# Reading mutations in a minibinder against a DUF1836 protein

The target is a DUF1836 domain-containing protein from Bacilli.

Target sequence: MRLVDELFQIYRDRLTGDEEDLDIIALAVVENNSRQELLNIVKEMNDYELHYFISMYLTETLKEKFASHSGNIDYSHHSKYLH

Starting binder sequence: SNLTPEQTLAVAKAYAAAGQYIPAYITAKDLLKRLEPKYPEIRRQAEEVLDFLQRRLRRRIRRYRGEPVD

Computed backbone of the complex, before any changes:
């Protein structure tokens, strides 16, 4: 049984599966598994899944890099809205 | 499980107080999914707990994704 099928069986009766629920499930997996267990998840991916995974990682991390480079503007007003 | 709505809310609050935000979130969402309309005060409190948890967990999820955490 694949990990996604196992996670669906665990959570299908308690959660509705909206975007937030899925983020929480993913966070639970990442936080409650060892480095080796997480690497085993990647090892079991087929080529399509692996290509998508690497592509998503690069896209998201580069977005953050480009946003930080051009988006560090008007930091002087930031503290007014932190509460 | 055989917990009442009130007992389930208490479990969610206990997880939240202990900083166990993921179990608290799951418990609160499960409660709200199953809660009958005749429990408006329990619903209100569960929604308050969930709102608190959502704010805390969104910062962790954004950090995990490599997004700005402001």
């Amino acid at each position: 049984m694949r990990l996604v099928d196992e996670l669906f069986q665990i959570y299908r009766d308690r959660l509705t599966g909206d975007e937030e629920d899925l983020d929480i499930i993913a966070l639970a997996v990442v936080e409650n598994n060892s480095r080796q267990e997480l690497l085993n998840i990647v090892k079991e991916m087929n080529d399509y899944e692996l290509h998508y995974f690497i592509s998503m990682y690069l896209t998201e991390t580069l977005k953050e890099k480009f946003a930080s480079h051009s988006g560090n503007i008007d930091y002087s007003h930031h503290s007014k809205y932190l509460h | 499980s055989n917990l009442t709505p009130e007992q389930t809310l208490a479990v969610a609050k206990a997880y939240a107080a202990a900083g166990q935000y993921i179990p608290a979130y799951i418990t609160a969402k499960d409660l709200l999914k199953r809660l009958e309309p005749k429990y408006p005060e329990i619903r209100r409190q569960a929604e308050e707990v969930l709102d608190f948890l959502q704010r805390r967990l969104r910062r962790r999820i954004r950090r995990y994704r490599g997004e700005p955490v402001d």

Every complex described here is a computed model, and every binding outcome is a prediction rather than a measurement.

## Round 1: I26Q

Binder I26, on helix 2, rests against target Y11 and R14. How would you describe the impact of I26Q on binding?

Strongly negative, the prediction says. The variant has no reliable placement on the target. A polar amide is probably a poor substitute for isoleucine against a tyrosine ring and an arginine's hydrocarbon stem. The starting sequence remains the working design.

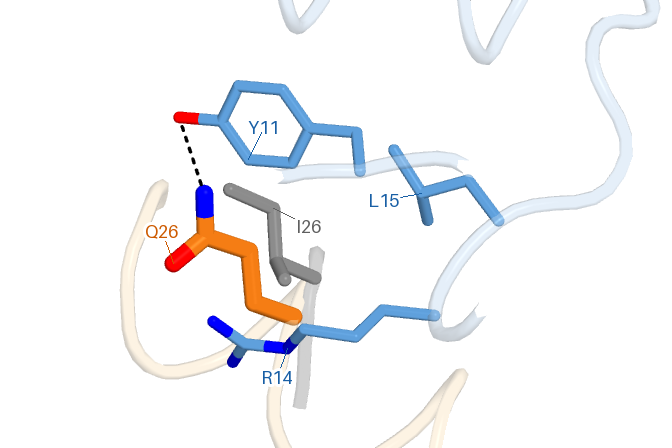
I26Q beside target Y11, R14 and L15, with the old side chain gray, the new one orange and target residues blue. These views use one predicted model apiece and draw its polar contacts as dashes; only those that persist from model to model count as bonds in the text.

## Round 2: Y25D and R65K

Binder Y25, on helix 2, hydrogen-bonds to target E20 and D21 and lies against E20 and I24. Binder R65, on helix 3, forms a salt bridge with target D23. Do Y25D and R65K leave affinity intact?

No, predicted affinity drops sharply, and no convincing complex forms. Aspartate among the target's acids is the likelier culprit, since lysine keeps its predecessor's charge, but this round cannot separate the two.

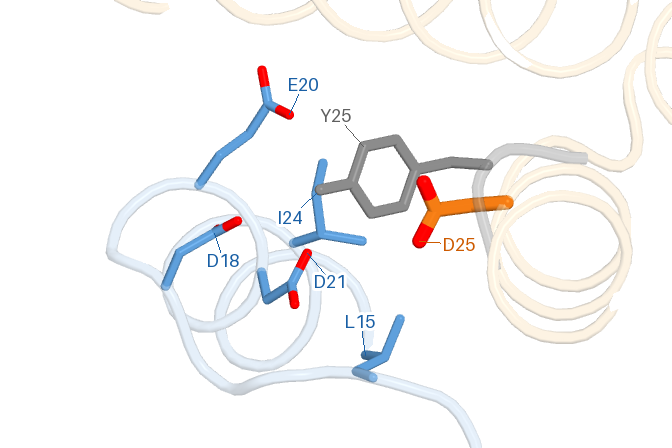
Y25D laid onto the earlier design's pose, near target L15, D18, E20, D21 and I24.

## Round 3: I26Y

I26Y puts an aromatic ring where the binder's isoleucine meets target Y11 and R14. What would you expect against the target?

Expect much weaker binding, probably. The model cannot place this variant with confidence. Tyrosine offers plenty of nonpolar surface, so the result suggests that size and shape matter here too. Isoleucine stays.

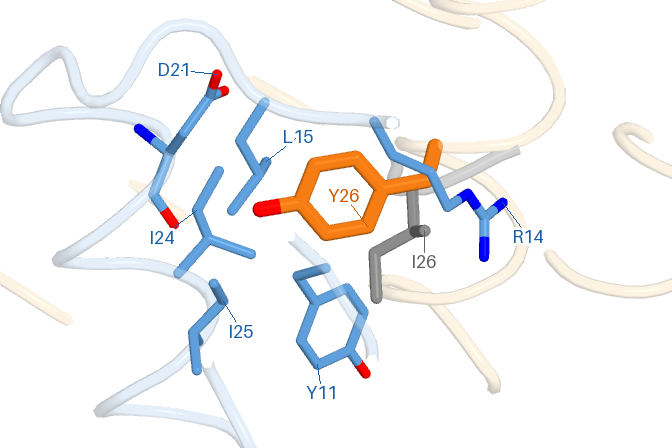
I26Y among target Y11, R14, L15, D21, I24 and I25.

## Round 4: Q54R

Binder Q54, on helix 3, leans on target E20 and hydrogen-bonds to it. What happens to binding when the binder carries Q54R?

Binding is predicted to improve. R54 still lies against E20 and now forms a salt bridge with it, while binder R58 loses its own bridge to E20. Binder E67 also no longer sits near the like charge of target E60. Extra positive charge plausibly suits this acidic patch, and Q54R joins the working design.

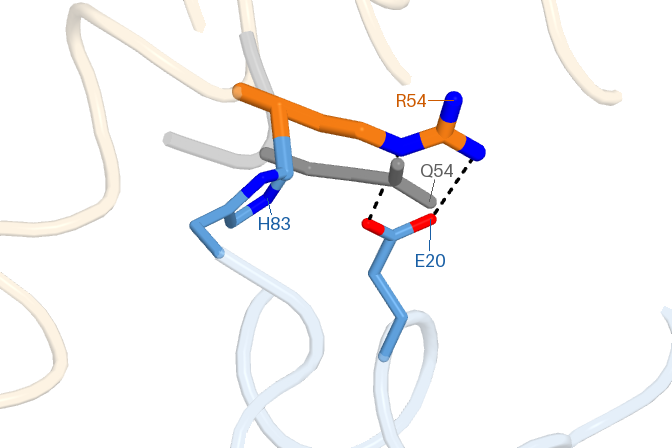
Q54R with target E20 and H83.

## Round 5: I26K

I26K brings a flexible, charged side chain to the binder's contact with target Y11 and R14. How would you describe its impact?

Very negative, by prediction, with no dependable binding arrangement. Lysine gives up isoleucine's compact nonpolar shape and may also repel R14. Even on an acid-rich surface, a charge has to suit its immediate neighbours. The mutation is dropped.

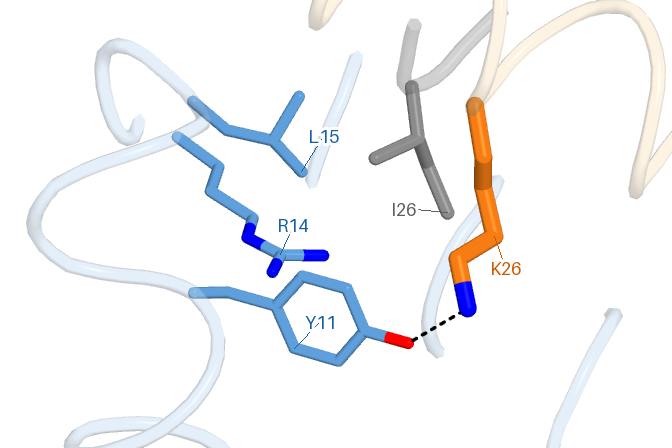
I26K near target Y11, R14 and L15.

## Round 6: Y64H

In the working design, Y64 on helix 3 covers target L27, V30 and E31. Does Y64H leave affinity intact?

No, modelled affinity falls steeply. The binder shifts, so that H64 meets target Y57 and binder Y21 settles on target L27, A28 and E31. Binder I22 leaves target L27, and binder K29 loses target L15 and D18. Histidine may be too polar to hold the original patch, and it is not kept.

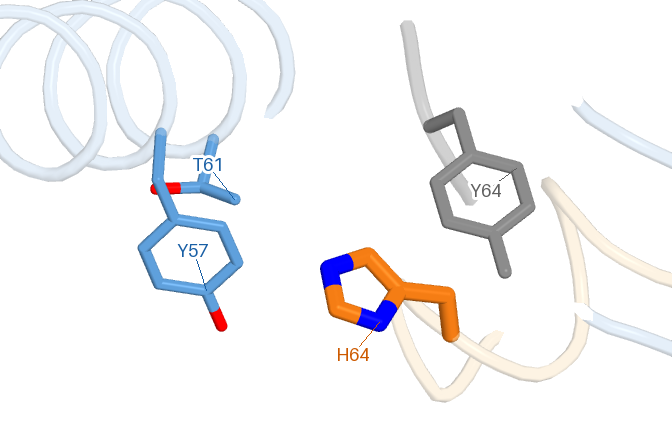
Y64H with target Y57 and T61, the old binder laid onto the new pose.

## Round 7: R54Y and R62S

Binder R54 pairs with target E20, while binder R62, also on helix 3, has no lasting contact with the target. What would you expect from R54Y and R62S together?

Expect far weaker binding. No trustworthy complex emerges, and both arginines stay. Losing the E20 salt bridge is a plausible cause, though each mutation removes positive charge and neither is tested alone.

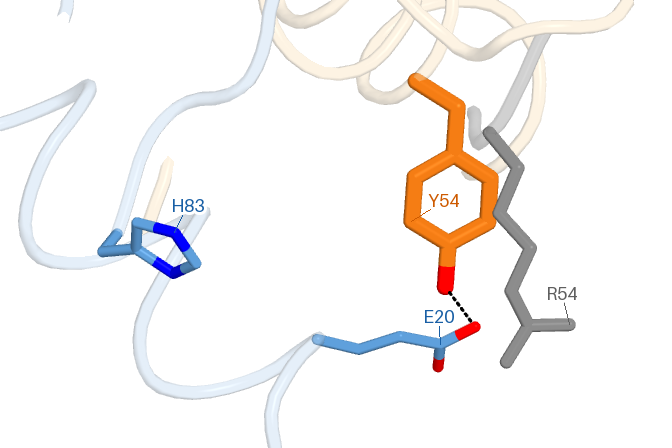
R54Y beside target E20 and H83.

## Round 8: Y25F and R65W

Binder Y25 hydrogen-bonds to target E20 and D21, including the D21 backbone, and binder R65 pairs with target D23. What happens when the binder carries Y25F and R65W?

Predicted binding deteriorates. F25 still rests on target E20 and I24 but makes no hydrogen bonds, and W65 only grazes target D23 and E60. Binder K33 gains packing against target L15. The lost polar contacts at either mutated position could explain the decline, and the pair is set aside.

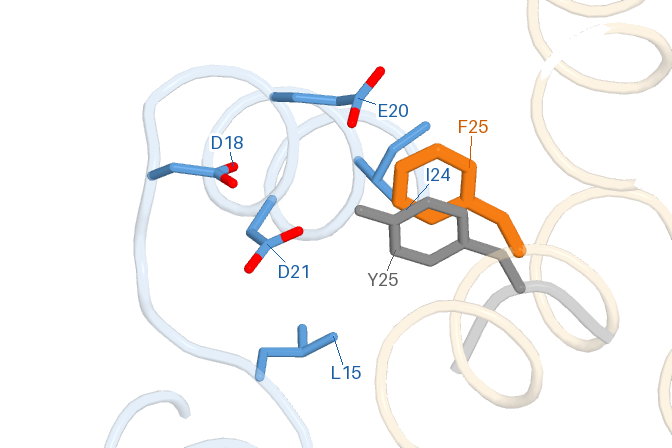
Y25F among target L15, D18, E20, D21 and I24.

## Round 9: D30E

Binder D30, on helix 2, lies against target R14 and forms a salt bridge with it. How would you describe the impact of D30E?

Negligible, according to the model. E30 keeps both interactions, and binder K33 picks up packing with target L15. The flexible arginine can probably accommodate either length of acid. The working design keeps D30.

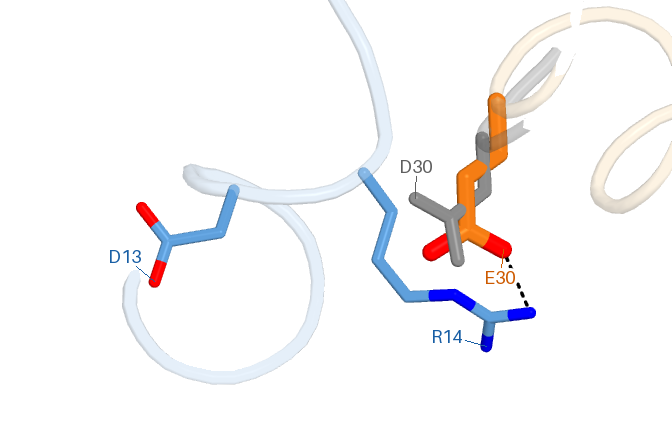
D30E with target D13 and R14.

## Round 10: Y25N

Binder Y25 fits against target E20, D21 and I24 while hydrogen-bonding to the acids. Does Y25N leave affinity intact?

No, computed affinity drops a long way, and the binder's placement becomes uncertain. Asparagine can donate hydrogen bonds, but it probably lacks the reach and broad packing surface of tyrosine. Y25 is retained.

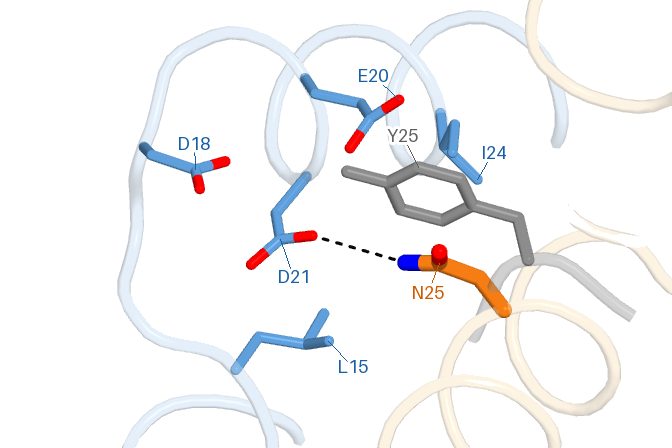
Y25N near target L15, D18, E20, D21 and I24.

## Round 11: I22K

Binder I22, on helix 2, nestles against target I24, L27 and A28. What would you expect if I22K were applied?

Expect much weaker binding, with no well-defined complex in the model. These partners are all nonpolar, so lysine would probably have to shed water from its charge for little return. The working design is unchanged.

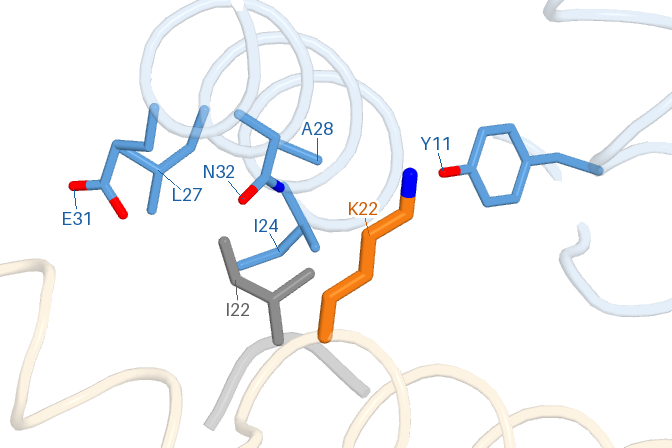
I22K laid onto the earlier design's pose, with target Y11, I24, L27, A28, E31 and N32.

## Round 12: R60H

Binder R60, on helix 3, runs along target L27 and forms a salt bridge with target E31. What happens to binding with R60H?

It deteriorates in the prediction. H60 touches target L27 and V30, but the salt bridge is gone, and binder L57 comes off target I24. Histidine is shorter and mostly neutral, which likely makes it a poorer partner for E31. Arginine stays.

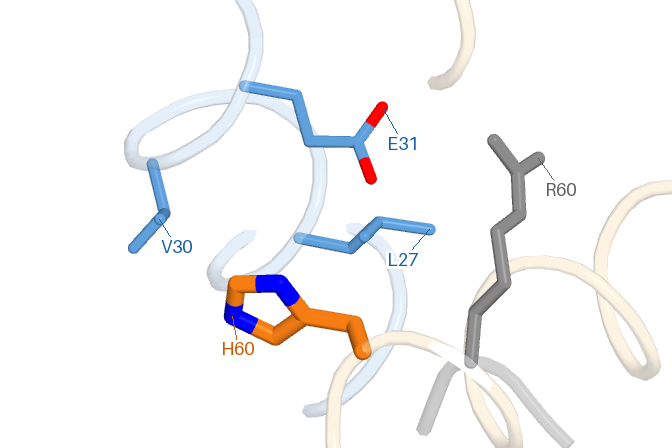
R60H beside target L27, V30 and E31.

## Round 13: Y64V

Y64V puts a small, branched side chain where the binder's tyrosine spans target L27, V30 and E31. How would you describe its impact?

Positive, the model suggests. V64 keeps L27 and V30 and lets go of E31. A compact aliphatic group may fit this patch better than either tyrosine or histidine. Binder L57 again loses target I24, so that loss need not mean a worse result. Y64V is carried forward.

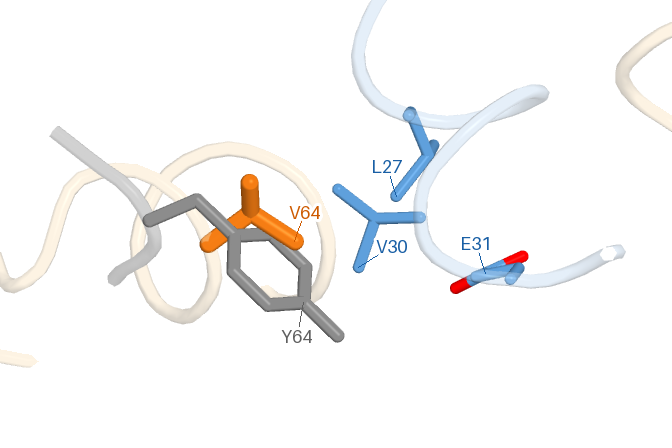
Y64V with target L27, V30 and E31.

## Round 14: V64W

Binder V64 now sits on target L27 and V30. Does V64W leave affinity intact?

No, predicted affinity plunges. W64 finds no stable contact with the target. Binder R60 loses target L27, and binder D30 and K33 lose their hydrogen bonds to the target backbone at R14 and R12, respectively. Tryptophan is hydrophobic but apparently too bulky here, so valine remains.

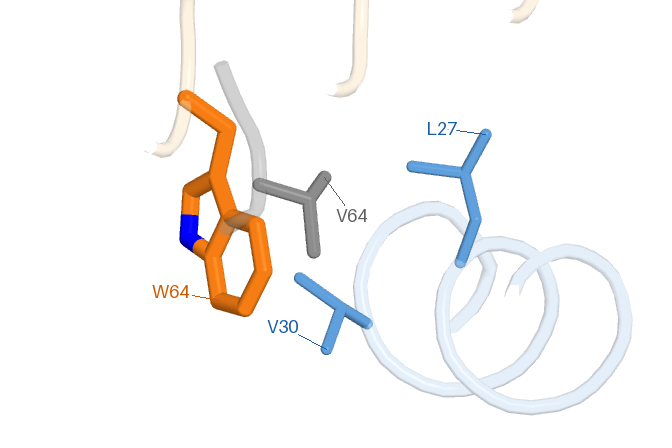
V64W near target L27 and V30.

## Round 15: R34H and R55P

Binder R34, on helix 2, hydrogen-bonds to the backbone of target D13. Binder R55, on helix 3, has no persistent target partner. What would you expect from R34H with R55P?

Expect stronger binding, probably. H34 keeps the backbone bond, and P55 stays out of steady contact. Binder I22 and L57 regain target I24, and binder R58 bridges to target E20 again. Meanwhile, binder K29 loses a bridge to target E20, and binder K33 a bond to the target D13 backbone.

Proline usually disturbs a helix and might adjust how this one sits, but the contacts do not reveal which mutation helps. Both enter the working design.

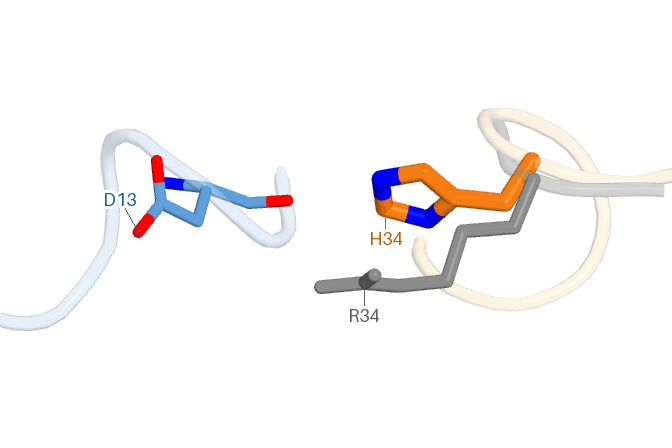
R34H beside target D13.

## Round 16: D30E

In the updated working design, D30 meets target R14 through packing, a salt bridge and a hydrogen bond between their backbones. What happens when this binder carries D30E?

Predicted binding stays about level. E30 preserves all these interactions, again suggesting that the acid's length matters little. D30 is kept.

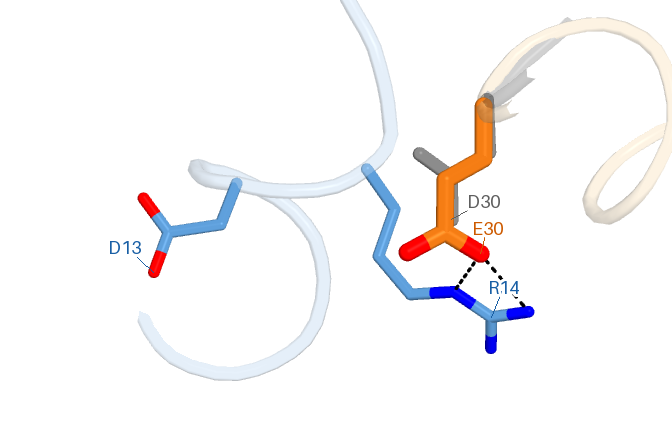
D30E next to target D13 and R14.

## Round 17: D30Q

D30Q removes the binder charge that pairs with target R14. How would you describe its impact?

Negligible, as modelled. Q30 keeps the packing and the backbone bond, and a hydrogen bond to R14 replaces the salt bridge. A neutral polar partner appears to be enough, but with no clear gain, D30 stays.

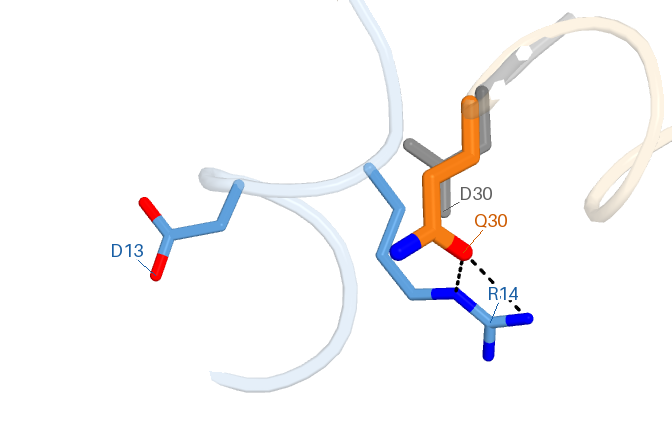
D30Q with target D13 and R14.

## The resulting design

The best design of the series carries R34H, Q54R, R55P and Y64V. It is predicted to bind far better than the starting sequence, through a confidently modelled interface.

Final binder sequence: SNLTPEQTLAVAKAYAAAGQYIPAYITAKDLLKHLEPKYPEIRRQAEEVLDFLRPRLRRRIRRVRGEPVD

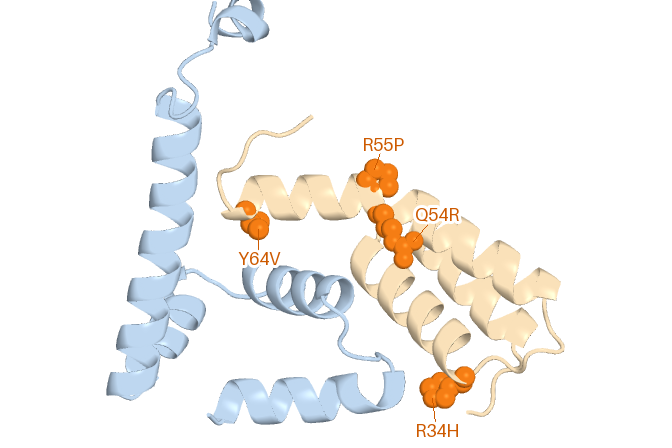
The final complex, with the target pale blue, the binder pale orange and the side chains that differ from the start as orange spheres.

## What this target wants

The predictions favor compact aliphatic side chains at the main packing sites: binder I22 on target I24, L27 and A28, binder I26 on target Y11 and R14, and binder V64 on target L27 and V30. At binder position 25 they favor tyrosine, which both packs against target I24 and hydrogen-bonds to target E20 and D21.

Around these, they favor long, positive side chains facing the target's acids. Binder K29 pairs with target D18 and D21, binder R54 and R58 with target E20, binder R60 with target E31, and binder R65 with target D23. Binder position 30 accepts aspartate, glutamate or glutamine, while binder H34 and P55 are supported only as a pair.

In the binder, the predictions argue against lysine at 22, polar, charged or bulky replacements at 26, short polar residues at 25, histidine at 60, and histidine or tryptophan at 64.